A tryptophan on a β-strand, with a histidine and several arginines nearby, is the landmark of this site on a DUF5753 domain-containing protein from Nocardiopsis. The rest of the site runs over loops and helices with many acidic side chains. The binder is an antibody Fv, numbered sequentially along each chain. All structures here are predicted, and every statement about binding is computed from them rather than measured.

Target: MRPADHIRIYESQFVPGLLQTEEYAREIISGGVETDLVTEQRIEARLQRQKRLDRDHDMRMWVILDEAAVRRPIGGKARGREIMRGQIRRLIEFCRDYDNITLQIIPFEVGAHAAEAGSFTLLRYSEFELADLLYLEQLTDGEIVDRRSVVEAYTKAMTRLSVAAATPDETLEMLEGMLEDLEKD

Starting design: VH: QVQLEQSGAEVKKPGSSVKVSCKASGPYFLRYSISWVRQAPGQGLEWMGRIETRSGKTNYAQKFQGRVTFTADKSTATSYMELRSLKSEDTAVYYCARGEPNPYLGYMEVWGLGTTVTVSS VL: DIVMTQSPLSLPVIPGEPASISCRSSQSLVYSSGEILIDWYLQKPGQSPQLLIYLAEVRFSGVPDRFSGSGSGTDFTLTISRVEAEDVGVYYCLQRNYSGLSTFGGGTKLEIK

Structure prediction before any mutation:
């Protein structure tokens, strides 16, 4: 299966899988429960997909996160601070060092008007004739939508979110501030 | 406060080459693209191409394909534009500009002051 | 390569009056998902260009709300609702594409009468 050239993501609750650390991913996939072999294989598969970010300079990723997604203490009170410290550090690396990744955060003060539709992923393929695809992840399954009017609506939503969000540079400053707070004892 | 500092004016003979530098201030050089735009005396802006500073990937306008080379040096946060086989019509001010590599945000938001290149015999 | 044609070449205006600058592309710039990668720049006398509008209609940070952009397909317009003396200079449209190529229009010189 040919990978998408552009991956455009809005996430309201969680860091997208391609940007997750192992510790964050493990907590999301397992729900905090002890894992079996099948669950370990799912974690490994997710981590293997992340390696493409270093090798495929033609793949571009644009991620808009609600501030909630970077504030939620994945791992709860017991482990959340440690897990989020590592995850925030990784996001800062993506912002700073990856010209194929753009990250923006929607501050709480903006509200969630466009985000009320929930998280979504837009996929673009390089060929001129191919239509963009919309992926909507559900609790039990994902849905791929290719109907043009729906894809266009989500594309417009992505643009509106990007204008409302902190700029990429402001986002880096926000993340650096969050990391500083998490490193205080 | 990103600033783009360009090298000084140059006078060149036809048939020679020129290499213009563009040094970015600040620590985030690798996350951006650098575009090169020129402006001949009394003329409009002409887009020459761009480089992604981390990957080294370049895109050149067809007019310059084969004559221009962009490079980037991480250690000095500097991008270079080399234009070869100079002609009198290459006399222009050469600007560098910074933007997001992301094509949806790829507008050019920070510009250098320009480097005047004069090609005369 | 896409050709971007601007009109008029020169636009003298009276302060306080509206102004409209047109940009036409040789090919449609509307992608299958509806995005329009057209930006507008202003170059004031003796200065480097500065960004005004991106994505056909989005004002860049700090740009006064008297500037607006519109259009689709092959025809795009920059509108200044009330021209001020500081708006003099040459206006350029720029098209971008997802392949990383861009093309400027020829420019429109805005002058105060």
């Amino acid at each position: 299966m040919r990978p998408a050239d552009h991956i455009r993501i809005y996430e309201s609750q969680f860091v997208p899988g391609l940007l997750q650390t192992e510790e964050y991913a493990r907590e999301i996939i397992s729900g905090g429960v002890e894992t079996d072999l099948v669950t370990e294989q799912r974690i490994e598969a997710r981590l293997q997909r992340q390696k493409r970010l270093d090798r495929d300079h033609d793949m571009r990723m644009w991620v808009i996160l609600d501030e909630a997604a970077v504030r939620r203490p994945i791992g709860g009170k017991a482990r959340g601070r440690e897990i989020m410290r590592g995850q925030i550090r990784r996001l800062i690396e993506f912002c700073r060092d990856y010209d194929n990744i753009t990250l923006q955060i929607i501050p709480f003060e903006v509200g969630a008007h466009a985000a009320e539709a929930g998280s979504f992923t837009l996929l673009r393929y390089s060929e001129f004739e191919l239509a963009d695809l919309l992926y909507l992840e559900q609790l039990t399954d994902g849905e791929i939508v290719d109907r043009r009017s729906v894809v266009e609506a989500y594309t417009k939503a992505m643009t509106r979110l990007s204008v409302a969000a902190a700029t990429p540079d402001e986002t880096l400053e926000m993340l650096e501030g969050m990391l500083e707070d998490l490193e205080k004892d | 406060q990103v600033q783009l500092e360009q090298s000084g004016a140059e006078v060149k003979k036809p048939g020679s080459s020129v290499k213009v530098s563009c040094k970015a201030s600040g620590p985030y050089f690798l996350r951006y693209s650098i575009s090169w735009v020129r402006q001949a005396p009394g003329q409009g802006l002409e887009w020459m191409g761009r480089i992604e500073t981390r990957s080294g990937k370049t895109n050149y306008a067809q007019k310059f394909q084969g004559r221009v080379t962009f490079t980037a040096d991480k250690s000095t946060a500097t991008s270079y534009m080399e234009l070869r086989s100079l002609k009198s019509e290459d006399t222009a001010v050469y600007y560098c500009a910074r933007g997001e590599p992301n094509p949806y945000l790829g507008y050019m938001e920070v510009w250098g002051l320009g480097t005047t290149v004069t090609v005369s015999s | 390569d896409i050709v971007m044609t601007q009109s008029p070449l020169s636009l003298p205006v009276i302060p306080g009056e509206p102004a409209s600058i047109s940009c036409r592309s040789s090919q449609s710039l509307v992608y299958s998902s509806g995005e329009i990668l057209i930006d507008w720049y202003l170059q004031k006398p003796g200065q480097s260009p500065q960004l005004l509008i991106y994505l056909a209609e989005v004002r860049f940070s700090g740009v006064p709300d008297r500037f607006s952009g519109s259009g689709s397909g092959t025809d795009f317009t920059l509108t200044i609702s009330r021209v001020e003396a500081e708006d003099v200079g040459v206006y350029y449209c720029l098209q971008r594409n997802y392949s990383g190529l861009s093309t400027f229009g020829g420019g429109t010189k805005l002058e105060i009468k």

In the starting model, heavy CDR-H3 lies against that tryptophan, the target's Trp62, and against His6, Arg8 and Arg60. CDR-H1 meets the helices bearing Arg96 and Asp169, CDR-H2 covers Asp97 to Asp99, and the light chain reaches Arg124 and Asp132.

The first variant combines heavy R31M and heavy P103A. Arg31 in CDR-H1 hydrogen-bonds to the backbone of the target's Cys95, leans on Arg96 and forms a salt bridge with Asp169, while Pro103 in CDR-H3 rests against Arg60. The pair is predicted to be very harmful, and the complex can no longer be modelled reliably. Methionine lacks arginine's charge and hydrogen-bond donors, and alanine may loosen the loop, but their effects cannot be separated.

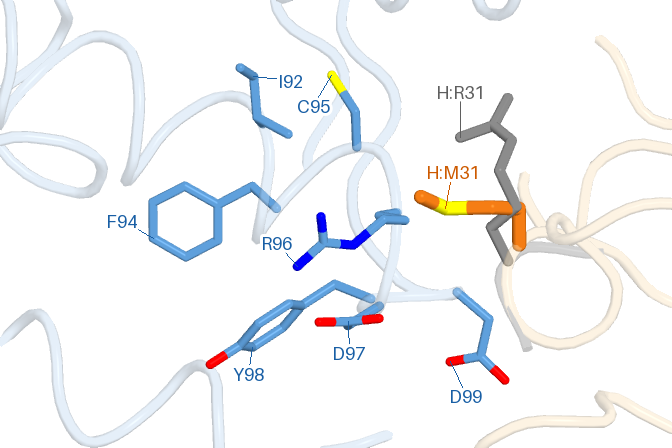
Heavy R31M laid onto the earlier design's pose near Cys95 and Arg96, with the old side chain gray, the new one orange and target residues blue. Each close-up shows one of several predicted models, with close polar atoms joined by dashes; the text goes by what most predictions agree on, which may be fewer bonds.

Heavy Y104L and light Y98F edit neighboring tyrosines. Heavy Tyr104 sits against the target's His6, Arg8 and Trp62 and hydrogen-bonds to His6 and Arg124. Light Tyr98 in CDR-L3 contacts His6 and Arg124, hydrogen-bonding to the latter. This variant is predicted to bind far worse, with no dependable placement on the target. Both hydroxyls and the heavy-chain ring go at once, so the cause remains open.

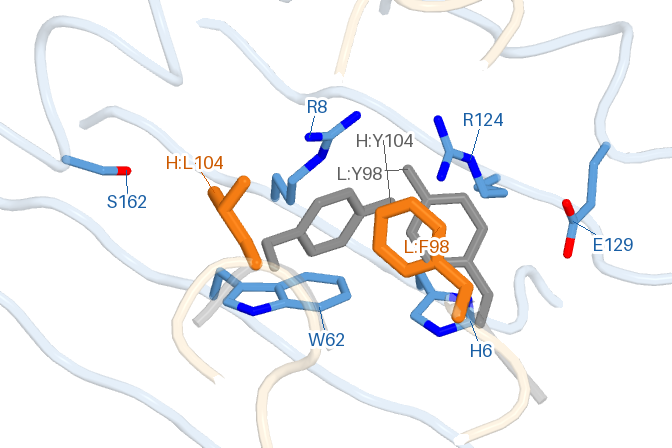
Heavy Y104L and light Y98F with the target's His6, Arg8, Trp62 and Arg124.

Heavy L30I changes a CDR-H1 leucine that only grazes the target's Asp99. The prediction is about level with the starting design. Isoleucine brushes Arg96, Asp97 and Asp99, probably too lightly for its shape to matter. The salt bridge from heavy Arg31 to Asp169 also drops out, at no apparent cost.

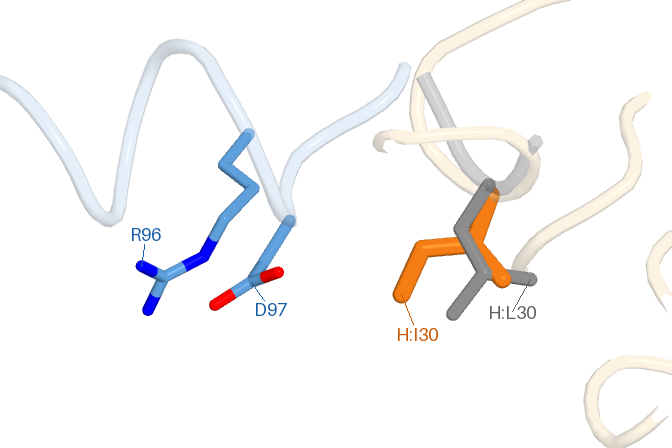
Heavy L30I beside the target's Arg96 and Asp97.

In CDR-L1, light S32T replaces a serine that skims the target's Leu130, Ala131, Asp132 and Arg148. It is predicted to be harmless, though no improvement. Threonine settles against Ala131, apparently too small a gain to register.

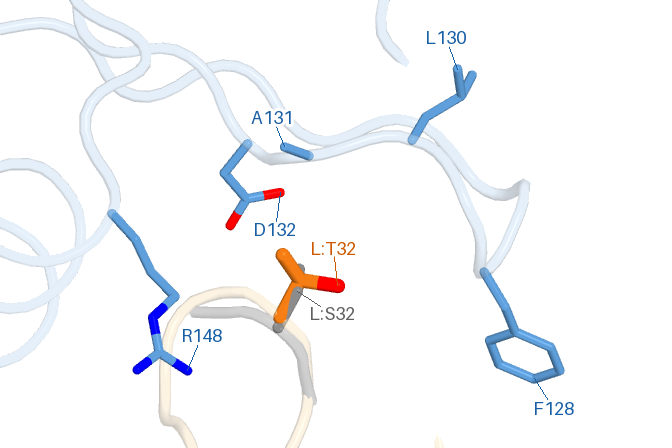
Light S32T near the target's Ala131, Asp132 and Arg148.

Light S32E puts a negative charge in place of the same loosely engaged serine. Predicted binding hardly moves. Glutamate does form a salt bridge with the target's Arg148, but at the rim of an interface such a pair may only repay the cost of shedding water.

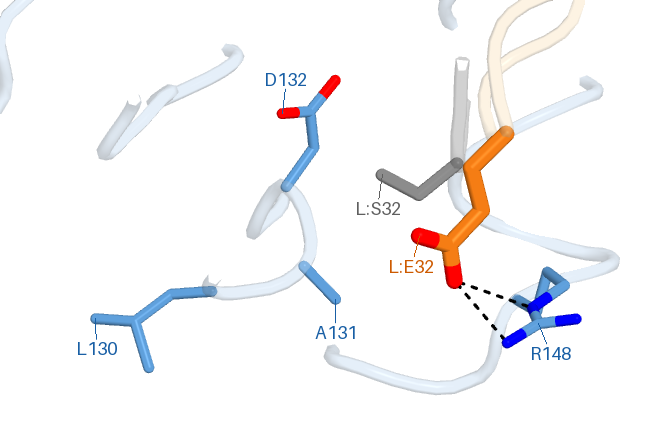
Light S32E with the target's Arg148 and Asp132.

Heavy P101M alters a CDR-H3 proline that lies against the target's Asp99 and hydrogen-bonds through its backbone to Arg60. The variant comes out far behind in the prediction, and its position on the target is uncertain. Proline may hold the loop in shape, or methionine may simply be too long for the space.

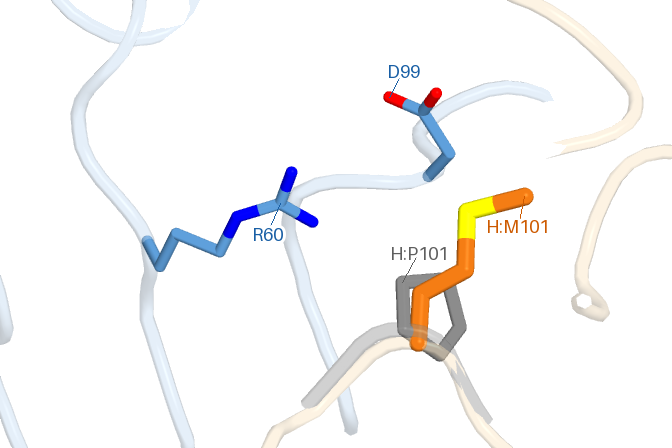
Heavy P101M with the target's Arg60 and Asp99.

Heavy R31L, made alone, replaces the arginine that spans the target's Cys95, Arg96 and Asp169. The result is a much poorer predicted binder, lacking a trustworthy pose. Since the salt bridge lapsed harmlessly with L30I, the likely loss is broader: arginine's reach, its bond to the target backbone and its positive charge in acidic surroundings.

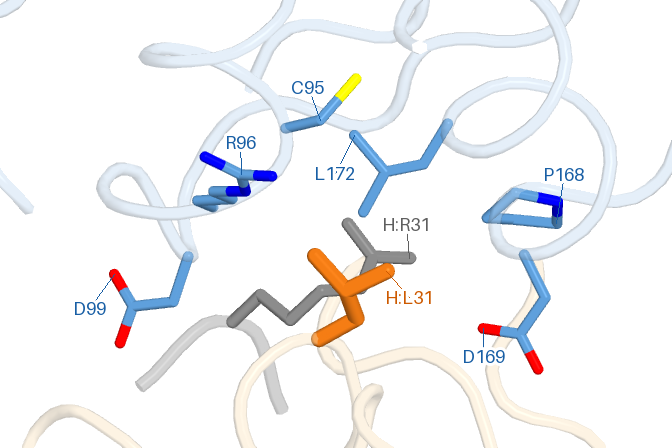
Heavy R31L among the target's Cys95, Arg96, Asp169 and Leu172.

Light Y98F by itself removes just the hydroxyl that bonds to the target's Arg124, from a ring that also touches His6. It is predicted to be helpful and becomes the best design so far. Phenylalanine keeps the ring contacts with both residues, so the hydroxyl may have cost more to bury than its bond returned. This also points to heavy Y104L as the damaging half of the earlier pair.

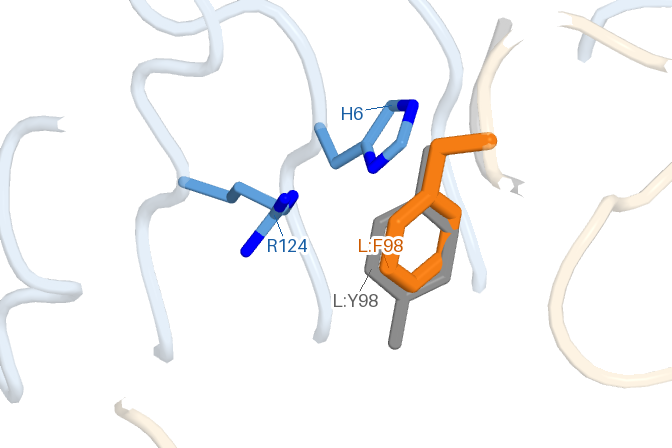
Light Y98F against the target's His6 and Arg124.

With light Phe98 carried forward, heavy Y28N shrinks a CDR-H1 tyrosine that covers the target's Arg96 and Leu172 and hydrogen-bonds to Glu176. The variant is predicted to bind about as well and is not kept. Asparagine makes only glancing contact with Arg96, Asp169 and Leu172. The ring may contribute little, or new hydrogen bonds from heavy Arg31 to the target's Ile101 backbone and from heavy Glu100 to Thr102 may compensate.

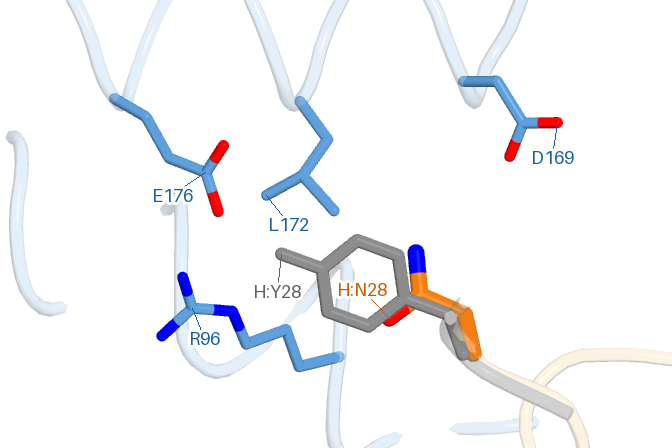
Heavy Y28N with the target's Arg96, Leu172 and Glu176.

Heavy L30V shortens the leucine at the edge of the target's Asp99. It neither gains nor loses appreciably in the prediction. Valine stays in faint contact with Arg96 and Asp99, consistent with a peripheral position.

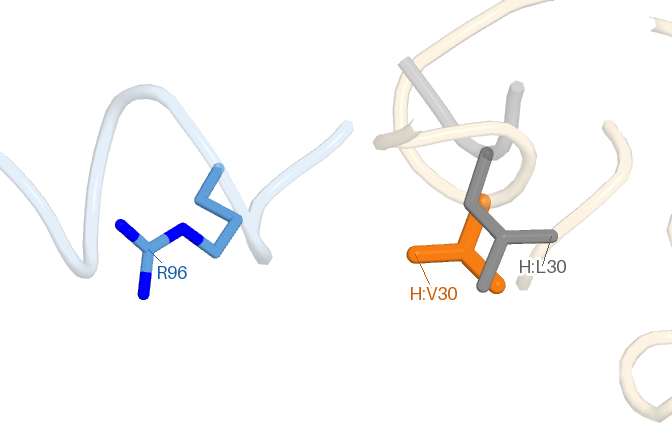
Heavy L30V beside the target's Arg96.

At the base of CDR-H3, heavy R98S removes an arginine that forms a salt bridge with the target's Asp169. The edit is predicted to be harmless but offers no advantage. Serine makes no lasting target contact, and heavy Arg31 and Tyr32 may already satisfy the aspartate.

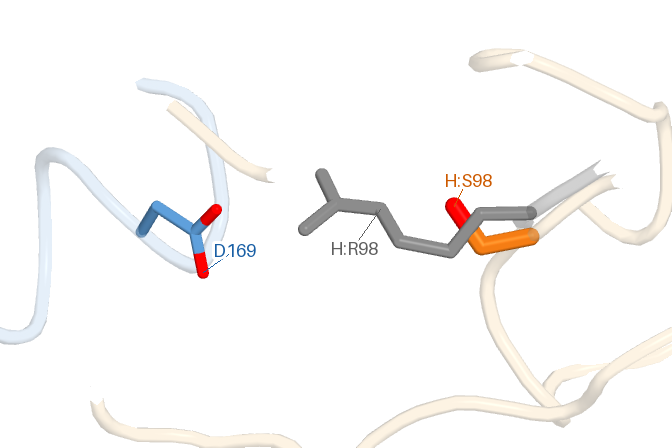
Heavy R98S and the target's Asp169.

Another variant pairs heavy Y32L with light G34L. Heavy Tyr32 hydrogen-bonds to the target's Asp169, and light Gly34 in CDR-L1 just reaches Glu152. Together the edits are predicted to be harmful. Neither leucine engages the target consistently, heavy Tyr104 trades His6 for a hydrogen bond to Arg8, and light Ser33 loses its bond to Asp132. Either the missing partner for Asp169 or a loop strained by losing glycine could be responsible.

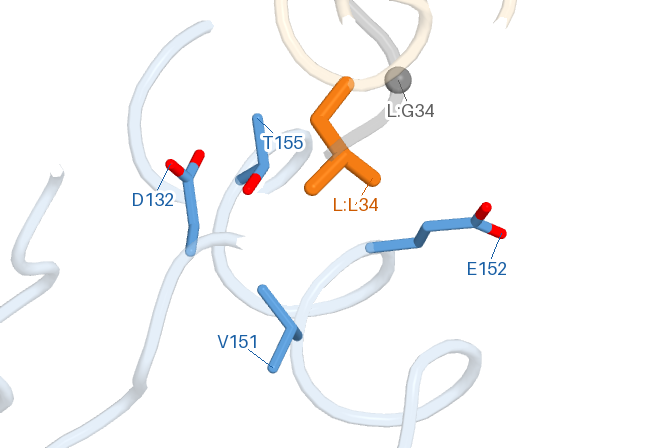
Light G34L near the target's Asp132, Glu152 and Thr155.

Heavy R31L is then combined with heavy Y104Q. In the best design so far, Arg31 engages the target's Cys95 and Asp169, and Tyr104 lies on His6, Arg8 and Trp62 with a hydrogen bond to His6. The combination falls far behind in the prediction, and no convincing complex emerges. R31L was enough to do that earlier, so little can be learned about the glutamine.

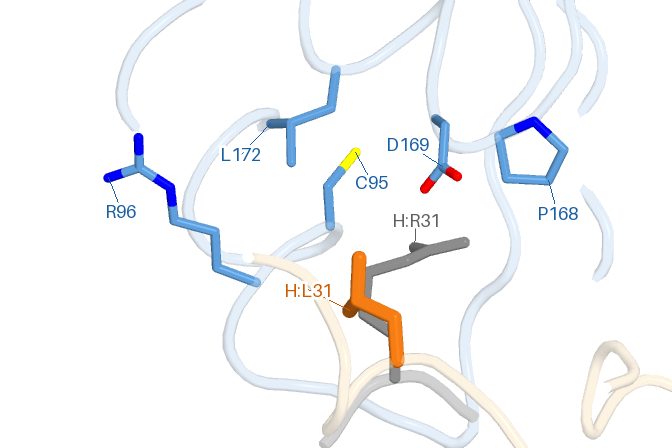
Heavy R31L with the target's Cys95, Arg96 and Asp169.

Heavy Y104I changes only the tyrosine facing the target's His6, Arg8 and Trp62. It is predicted to bind much worse, again without a settled pose. Those target side chains all have flat faces suited to stacking or cation–π contact, which a branched aliphatic residue probably cannot exploit. The same reading fits the leucine variant.

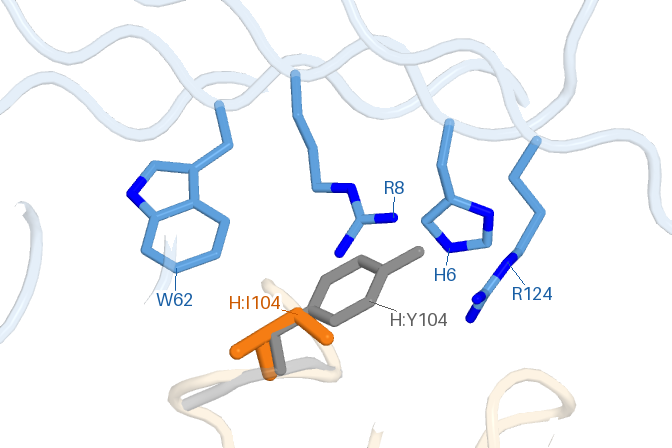
Heavy Y104I among the target's His6, Arg8, Trp62 and Arg124.

Heavy Y32K exchanges the CDR-H1 tyrosine that hydrogen-bonds to the target's Asp169 for a lysine. The variant comes out ahead in the prediction and is now the best design so far. Lysine forms a salt bridge with Asp169, while heavy Tyr28 gains contact with Asp169 and Glu173, and heavy Arg31 with Leu172. Heavy Lys57 loses its bridge to Asp58. A positive charge here plausibly seats CDR-H1 more snugly on the acidic helix, which leucine could not do.

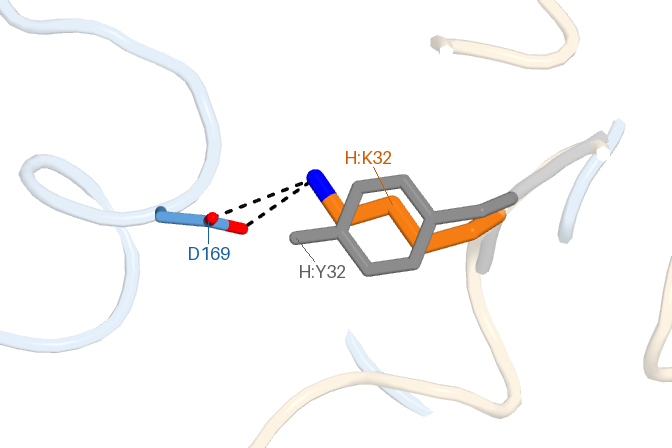
Heavy Y32K facing the target's Asp169.

On the design carrying light Phe98 and heavy Lys32, heavy P103S replaces the proline resting on the target's Arg60. This makes a poorer predicted binder. Serine leaves Arg60 and only brushes His6, and heavy Pro101 loses its backbone bond to Arg60. The proline likely both supplies contact and stiffens CDR-H3, so alanine here may have added to the first variant's loss.

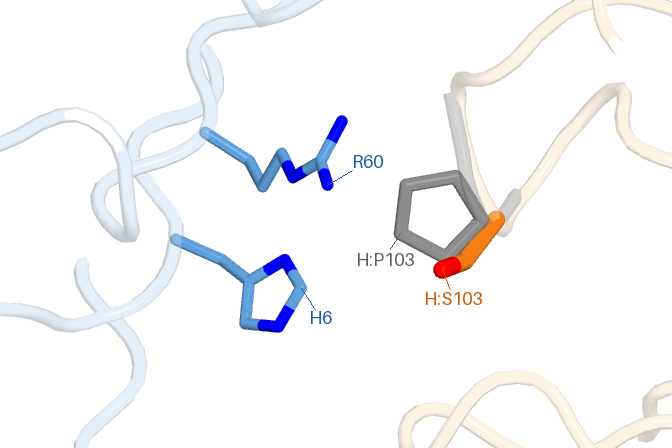
Heavy P103S with the target's His6 and Arg60.

Heavy Y104W comes together with light E35D. Heavy Tyr104 contacts the target's His6, Arg8 and Trp62, here with hydrogen bonds to His6 and Arg124. Light Glu35 in CDR-L1 forms salt bridges with Arg8 and Arg124, touches Thr155 and lies close to the like-charged Asp132. The variant is predicted to bind better, and both edits are kept. Tryptophan retains the ring contacts without the hydrogen bonds, and aspartate keeps the bridge to Arg8, still near Asp132, while releasing Arg124 and Thr155. Light Ser32 now bonds to Asp132 and light Ser33 to Thr155. A broader ring or a resettled CDR-L1 could explain the gain, but neither edit is tested alone.

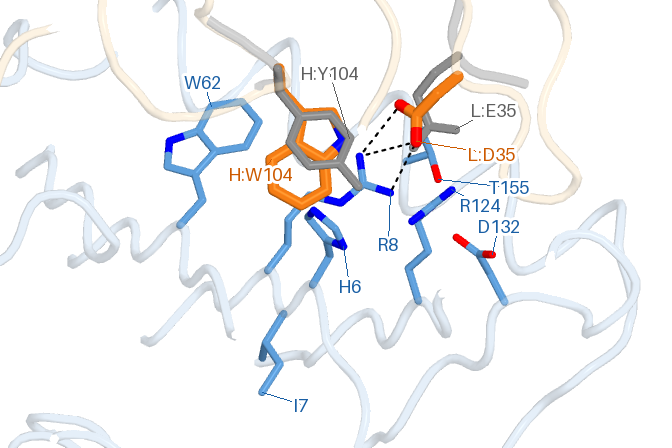
Heavy Y104W and light E35D with the target's His6, Arg8, Trp62, Arg124 and Asp132.

That variant is the best overall, carrying heavy Y32K and Y104W with light E35D and Y98F. It is predicted to bind far better than the start, and its interface is modelled with confidence.

Final design: VH: QVQLEQSGAEVKKPGSSVKVSCKASGPYFLRKSISWVRQAPGQGLEWMGRIETRSGKTNYAQKFQGRVTFTADKSTATSYMELRSLKSEDTAVYYCARGEPNPWLGYMEVWGLGTTVTVSS VL: DIVMTQSPLSLPVIPGEPASISCRSSQSLVYSSGDILIDWYLQKPGQSPQLLIYLAEVRFSGVPDRFSGSGSGTDFTLTISRVEAEDVGVYYCLQRNFSGLSTFGGGTKLEIK

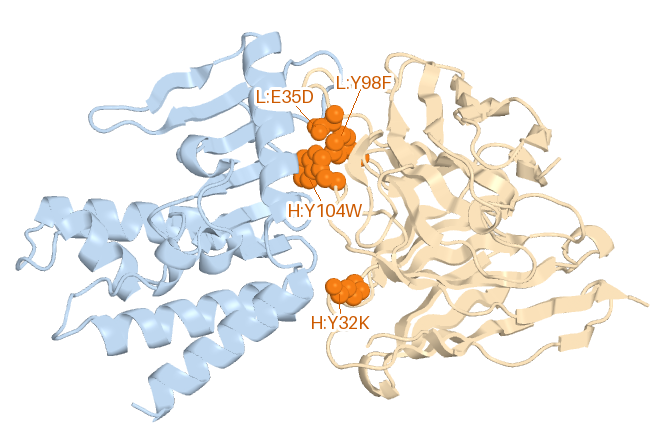
The whole final complex, with the target pale blue, the binder pale orange and side chains that differ from the start as orange spheres.

For this target, the predictions favor aromatic rings on the strands and positive charge toward the acidic helix. Heavy 104 needs a large ring against the target's His6, Arg8 and Trp62, and light 98 does better with phenylalanine than tyrosine against His6 and Arg124. Heavy 31 prefers arginine near Cys95 and Asp169, and heavy 32 favors lysine paired with Asp169. The prolines at heavy 101 and 103 are worth keeping beside Asp99 and Arg60. An acidic residue at light 35 pairs with Arg8, although its separate value is untested.

Heavy 28, 30 and 98 and light 32 tolerate the edits tried without predicted benefit, so an extra salt bridge is no guarantee of improvement. The predictions argue against aliphatic side chains at heavy 31 or 104, against replacing either of those prolines, and against leucines at heavy 32 and light 34 together.